A tryptophan in a target loop is the most distinctive residue of this site, with aromatic, aliphatic and acidic side chains of the starting binder gathered around its ring. The target is a protein from Actinomycetaceae, or possibly one domain of it, annotated as an Orthopoxvirus protein of family PF05708. The design is an 89-residue minibinder. Nothing here is measured: structures and outcomes alike are computed.

Target sequence: MTHRFRTLSISILSTALAFALSTPAVATPEDTVAQILQITPGVSRDELIHAANDWASENGTTSEEALRMALDQLLEEQSSNAAAHTGSSGAKLNSSPLDAATGSTSTLPKSWYKGDVYYTPTGAPWAHVGIYGGTWWVVEASGPGYKSDWYRHTSITIRSGAKQVYYHVPQATQDAAADYAYNNLRGYRYNLNFAFNKSKNPWMLNCSQLVWYAYKYGAGVDIDSNGGPGVYPHDIVEGPLAHTYANL

Starting binder: MLDDIDLDDLLDAIDADDDFDDEEKKEIKERAKNGRKFYKKNKDKADEDGRMRFKRKDHPDLDDFRFLQSAIRDVFGKDAVDQDVEIDD

This is the structural model for those sequences.
């Protein structure tokens, strides 16, 4: 009789609680939009839905699927950014993404090659990347309130878990990407919409968008190996062409 | 085209560049000289596609050769170097 008092239901509930702690809940369309907007403050609901509709139309899918893909990518980037911080402190992944920003800081070193890319964990939901316009300076979209520009590497702060990569392409390809970034991708306002950041004619640029555009349009190489509606820092540095040569 | 580039002309252009301090200019010149040395040693090792492919572990001077290619393109234009180098690693 005690079995029918749902001790078994409590056991099933415990199983549900375990999966809720280790995996995201399945979202309805309304929940998907709400979660994206929570992660990307400053993006309006109308802007997000319009971008999803446009991407879905271009890619032969539904806006619901586009939004689901966008949320999955955002959550993957959050997890990757958090893991980069906590690699030295443990494997606890149920903390808020902002708690993962407690690592030590240092100054960005010069690159090995022109067109190399650096990655650093951040306190934001996403990590940060920039492209070396030369061995001693970087072109990047630094963040909200800054236009994309170039900076000496010595003016750039990175966090523990940062890394530098080059791509398995000819040096001429990296040079072209770097030159494109310097000549074409400076002066943009910061784009908070990582979810749909691959438009052909951007008004604004975020960090991964800038680096991706440099290679895509400057050199004819797509360094975002997983596709999808957004390009994120971990996609930029973990693709099949990327080679990590320094853990910082 | 690298055979046609006078290294002294490149070094003079680097010396005249106000974007670099004296320490950076010294490093640039050292890397450029090392890169040319690598090129002269290895220029006949291009494959059938005209590409040079090296493992970095076998060729420590490879980094300076790739740097030289970038420096030549910066000074003399994007078409000044017609050789491709890939890292096989």

That tryptophan, Trp136, meets the binder's second helix, the loop before it and part of the third helix. The third helix also faces the target's Tyr113, Lys114 and the helix beginning at Gln171, while the binder's second strand runs beside target residues Tyr166 to Pro170. Each variant is made from the best design so far, called the reference, and compared with it.

The first variant has valine in place of Asp63, tyrosine in place of Phe67 and tyrosine in place of Asp74, all in the third helix. Asp63 hydrogen-bonds to the target's Tyr113, Phe67 rests on Trp136, and Asp74 forms a salt bridge with Lys114, though close to the like-charged Asp179. The variant ranks far lower, and no reliable pose emerges. Losing the acidic partners of Tyr113 and Lys114 may be responsible, but the replacements cannot be judged separately.

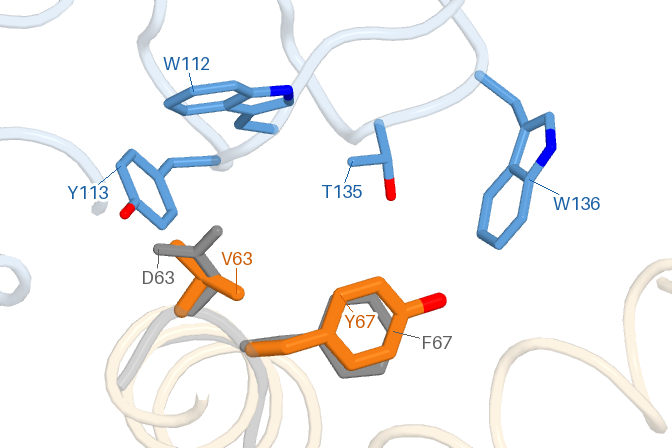
Valine in place of Asp63 and tyrosine in place of Phe67, overlaid near Trp112, Tyr113, Thr135 and Trp136, with old side chains gray, new ones orange and target residues blue. Here and below, any dashes link polar atoms that lie close in one sampled model; only those that persist from model to model count as bonds in the text.

In the second strand, valine goes in place of Ile87, which packs against the target's Tyr113 and Tyr166 and makes a backbone hydrogen bond to His168. This is predicted to be helpful, and the variant becomes the reference. Valine keeps both tyrosine contacts, the His168 bond drops out, and the binder's Glu86 now reaches the target's Val169. A smaller side chain that still favors a strand may let this segment settle more comfortably.

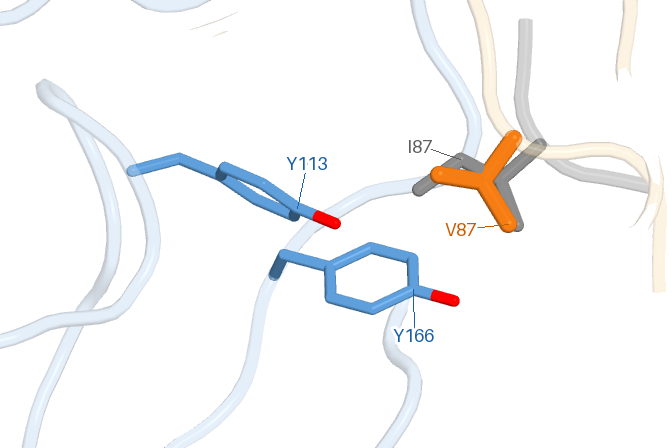
Valine in place of Ile87, beside the target's Tyr113 and Tyr166.

Next come glutamine in place of Arg31, asparagine in place of Arg56 and proline in place of Ser70. Arg31, in the second helix, grazes the target's Trp112 and Thr135, and Arg56 leans on Trp112 from a loop. Ser70, in the third helix, touches Lys114 and hydrogen-bonds to Gln171 and Asp175. The combination badly underperforms in silico and cannot be placed with confidence. Proline lacks a hydroxyl and tends to break helices, which makes it a suspect, though the loss of either arginine could also matter.

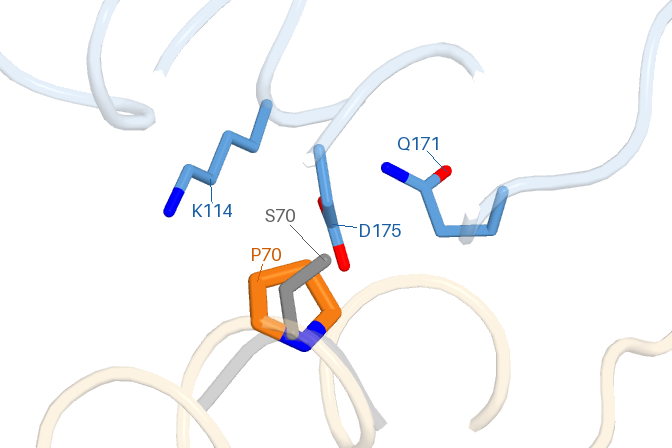
Proline in place of Ser70, overlaid near the target's Lys114, Gln171 and Asp175.

With tyrosine in place of Arg56 as its only replacement, another variant alters the loop residue that lies against the target's Trp112. It is far inferior by the score. The binder adopts a different pose, in which Tyr56 hydrogen-bonds to the backbone of the target's Gly145 and Lys147 and packs against those residues, Tyr146 and Arg189. Arginine can lay its flat, positive end on an indole ring, and a neutral aromatic apparently does not substitute here.

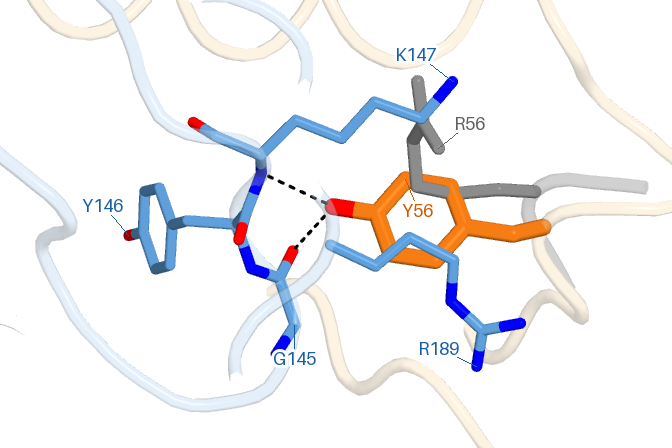
Tyrosine in place of Arg56, overlaid near the target's Gly145, Tyr146, Lys147 and Arg189.

Serine in place of Asp84 changes a second-strand residue that touches the target's Pro170 and Ala172 and hydrogen-bonds to the Ala172 backbone. By the model, this variant is much less likely to bind, and its position is unresolved. Ala172 lies at the start of a helix, where free backbone NH groups welcome a negative charge. Aspartate probably caps that end better than the shorter, neutral serine.

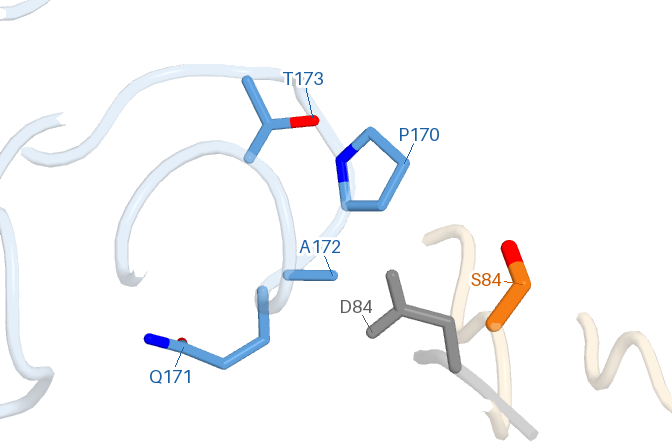
Serine in place of Asp84, overlaid near the target's Pro170, Gln171, Ala172 and Thr173.

In the third helix, lysine goes in place of Arg66, which packs against the target's Tyr113 and Gln171 and hydrogen-bonds to the latter. The replacement is predicted to be very harmful, leaving no dependable model of the complex. Since the charge is unchanged, the position seems to need arginine's reach or its flat guanidinium group, which can stack and donate hydrogen bonds at once.

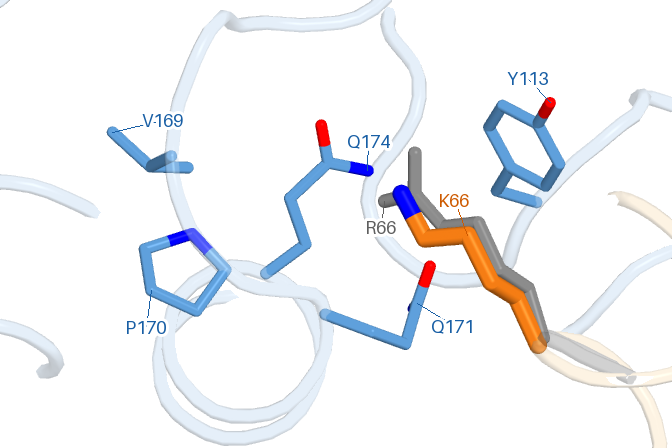
Lysine in place of Arg66, overlaid near the target's Tyr113, Gln171 and Gln174.

Valine in place of Arg56 returns to the loop contact with the target's Trp112. The variant ranks far below the reference and finds no convincing pose. Valine is short and tyrosine bulky, yet both fare poorly, which suggests that a long, flexible, positive side chain matters more than hydrophobic surface.

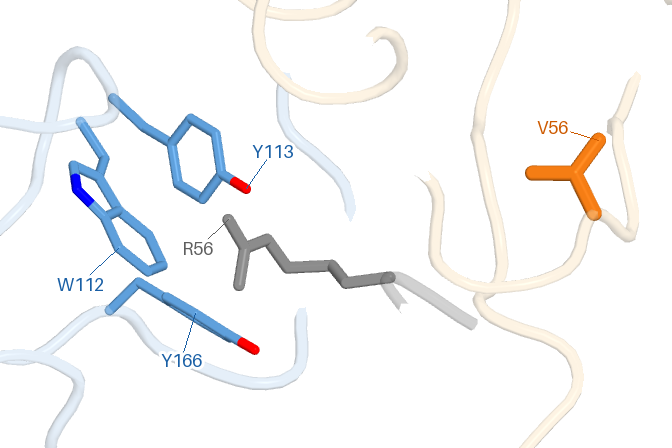
Valine in place of Arg56, overlaid near the target's Trp112, Tyr113 and Tyr166.

On the second helix, phenylalanine goes in place of Glu27, which forms a salt bridge with the target's Lys110 and lies against Trp136. This underperforms by a wide margin in silico, with no trustworthy placement. A ring might in principle stack on the tryptophan, but it cannot pair with the lysine's charge as glutamate does, and that loss probably dominates.

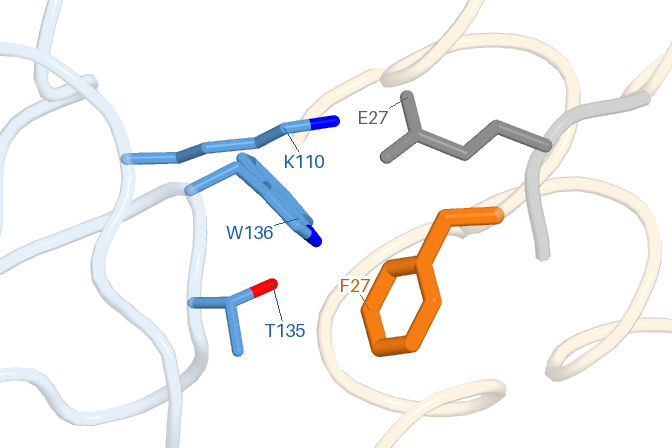
Phenylalanine in place of Glu27, with the target's Lys110, Thr135 and Trp136.

A turn earlier, glutamine in place of Glu24 changes another residue that lies against the target's Trp136, this one paired with Arg152. The variant is greatly inferior by the score. The binder takes up another pose, with Gln24 against the target's Trp150. Glutamine has nearly the same shape as glutamate, so the negative charge is probably what helps hold the original arrangement.

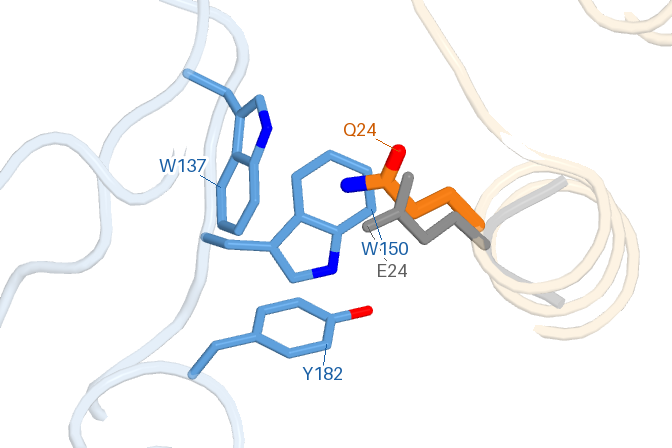
Glutamine in place of Glu24, overlaid near the target's Trp137, Trp150 and Tyr182.

Glycine in place of Phe20 alters the loop just before that helix, where the phenyl ring rests on the target's Trp136. By the model, binding becomes far less likely, and no pose is well supported. Glycine removes the aromatic packing and loosens the backbone, and either effect could account for the result.

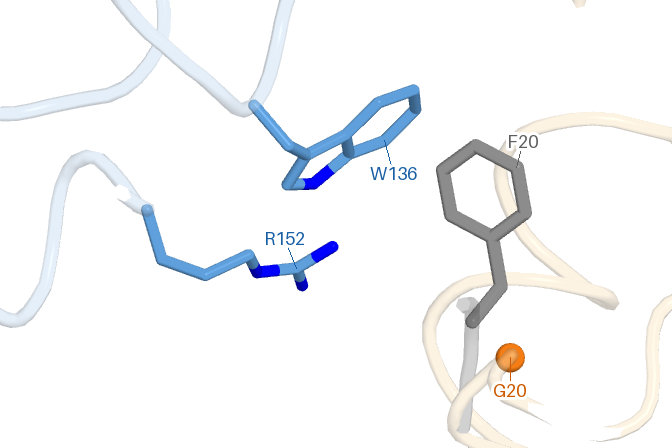
Glycine in place of Phe20, overlaid near the target's Trp136 and Arg152.

In the first helix, phenylalanine goes in place of Leu11, which has no lasting contact with the target. The variant ranks higher and is carried forward with Val87. Phe11 makes no steady contact either, so the interface does not explain the gain. Better packing within the binder is one possibility.

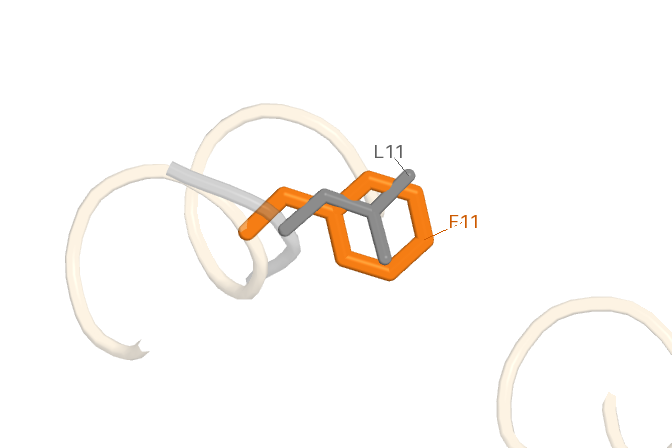
Phenylalanine in place of Leu11, with no target residue close enough to be drawn.

Another variant combines histidine in place of Asn42, glutamine in place of Ala71 and isoleucine in place of Glu86. The first two, in the second and third helices, have no consistent target contact, while Glu86 lies against the target's Val169 and Pro170. The variant outperforms the reference in silico and replaces it.

His42 and Gln71 still make no regular contact, but Ile86 now covers the target's His168 as well as Val169 and Pro170. The binder's Arg66 gains a hydrogen bond to Gln174, and Val87 restores the backbone bond to His168. In exchange, Val87 leaves Tyr113, and hydrogen bonds from the binder's Arg56 to Tyr113 and Asp89 to Tyr166 disappear. Isoleucine plausibly suits both the strand and this largely nonpolar surface, but the credit belongs to the replacements as a group.

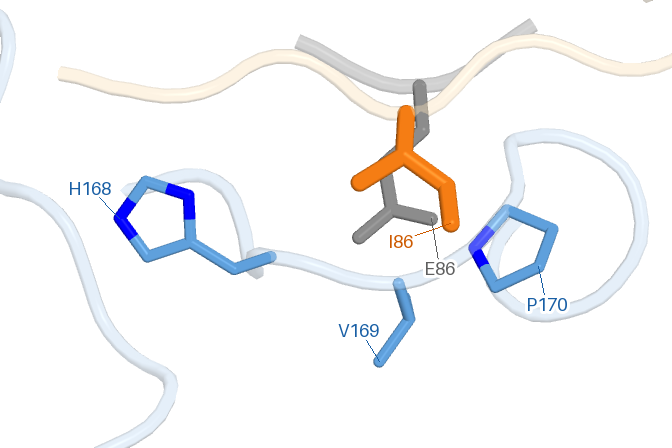
Isoleucine in place of Glu86, beside the target's His168, Val169 and Pro170.

Proline in place of Asp63 changes the third-helix residue that packs against and hydrogen-bonds to the target's Tyr113. It is predicted to be strongly harmful, and the binder cannot be reliably positioned. Like the valine tried here in combination, proline has no side-chain acceptor for the tyrosine hydroxyl, and it may also distort the helix.

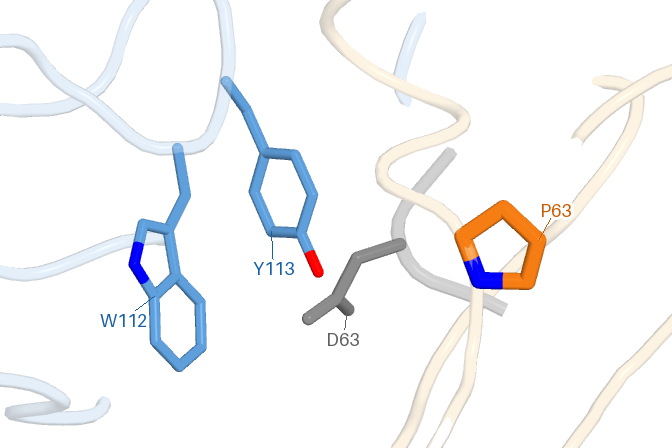
Proline in place of Asp63, overlaid near the target's Trp112 and Tyr113.

Proline in place of Asp63 then appears together with phenylalanine in place of Leu10, in the first helix, and phenylalanine in place of Leu68, in the third. Only the aspartate has a steady target partner, Tyr113. The variant ranks much lower, again without a credible pose. Proline alone is enough to produce such a drop, so little can be said of the phenylalanines except that they do not rescue it.

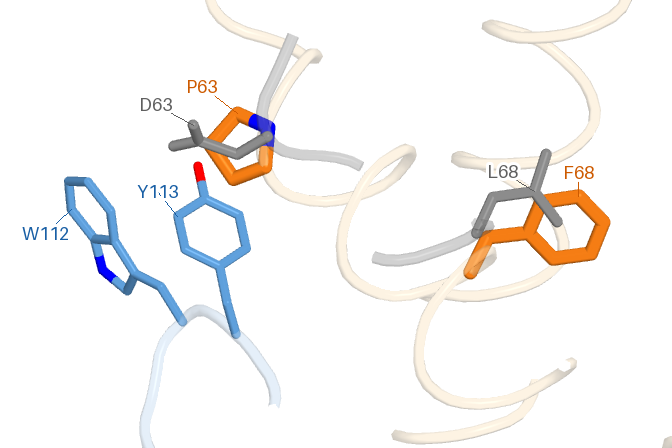
Proline in place of Asp63 and phenylalanine in place of Leu68, with the target's Trp112 and Tyr113.

Valine in place of Gln83 changes a loop residue just before the second strand, with no persistent target contact. The variant is inferior by the score, though not drastically. Val83 has no steady partner either, and the contacts offer no explanation.

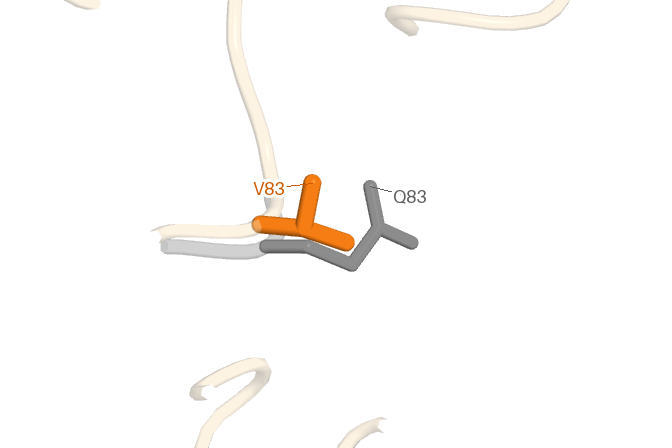
Valine in place of Gln83, with no target residue near enough to be drawn.

Along the second strand and the tail, a variant has glutamine in place of Val85, methionine in place of Val87 and asparagine in place of Asp89. Val85 shares a backbone hydrogen bond with the target's Gln171, Val87 touches Tyr166 and bonds to His168 through its backbone, and Asp89 packs against and hydrogen-bonds to His168 and His243. It underperforms severely in silico, and its pose is uncertain. Giving up the branched valines may loosen the strand, and neutralizing Asp89 may weaken the histidine contacts, but these effects are not separated.

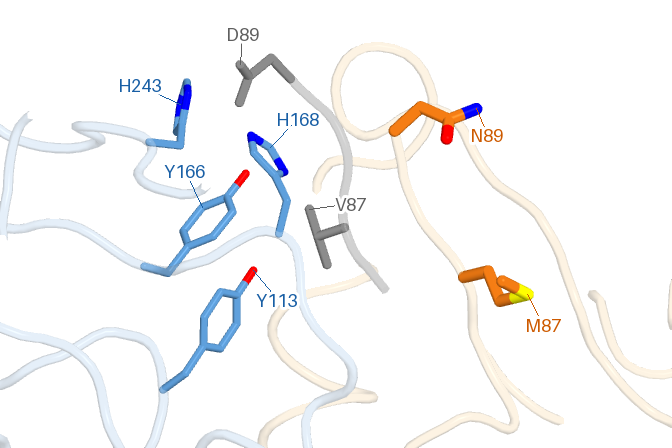
Asparagine in place of Asp89 and methionine in place of Val87, overlaid near the target's Tyr113, Tyr166, His168 and His243.

A further variant has arginine in place of Glu24, lysine in place of Glu27 and isoleucine in place of Leu62. The glutamates flank the target's Trp136 and pair with Arg152 and Lys110, while Leu62, in the third helix, only brushes Tyr113. The set is predicted to be very harmful and yields no settled pose. Positive side chains would now face positive target residues, a likely cause that agrees with the single replacements at 24 and 27. The part played by Ile62 is unknown.

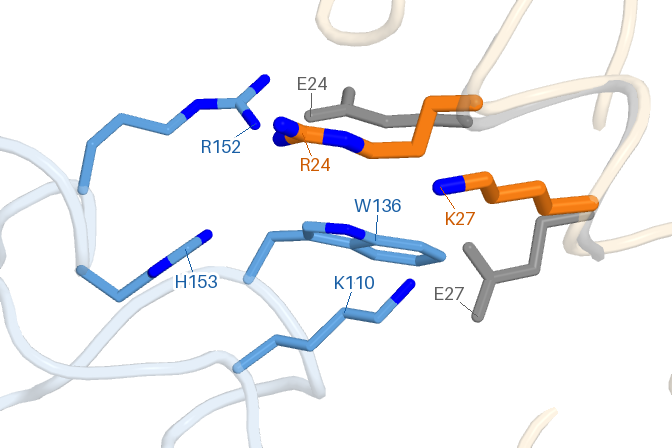
Arginine in place of Glu24 and lysine in place of Glu27, overlaid near the target's Lys110, Trp136, Arg152 and His153.

The best design overall carries Phe11, His42, Gln71, Ile86 and Val87. It ranks far higher than the start, and its interface is predicted with confidence.

Final binder: MLDDIDLDDLFDAIDADDDFDDEEKKEIKERAKNGRKFYKKHKDKADEDGRMRFKRKDHPDLDDFRFLQSQIRDVFGKDAVDQDVIVDD

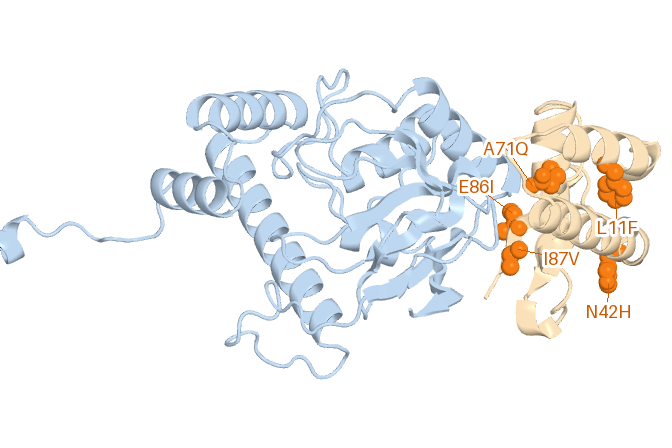
The whole final complex, with the target pale blue, the binder pale orange and side chains that differ from the start as orange spheres.

Around the target's Trp136, the predictions favor packing from binder residues Phe20 and Ile28, with negative charges at 24 and 27 to meet Arg152 and Lys110. They favor arginine at 56 against Trp112, and Asp63 and Arg66 at Tyr113, the latter also bonding to Gln171 and Gln174. The binder's Ser70, Arg73 and Asp74 supply polar partners for Gln171, Asp175 and Lys114, though none is tested alone. In the second strand, the preferred pattern is Asp84 at the start of the target's helix, then branched hydrophobic residues at 85 to 87, with Asp89 in the tail facing His168 and His243. The isoleucine at 86 rests on a combined variant only.

The predictions argue against neutralizing or reversing the charges at 24 and 27, stripping the ring from 20, or putting proline at the third helix's contact positions. Even modest exchanges, such as lysine in place of Arg66 or serine in place of Asp84, are costly in the model. The room for predicted improvement appears to lie in the strand's hydrophobic residues and in positions away from the interface, with the charged and aromatic contacts left intact.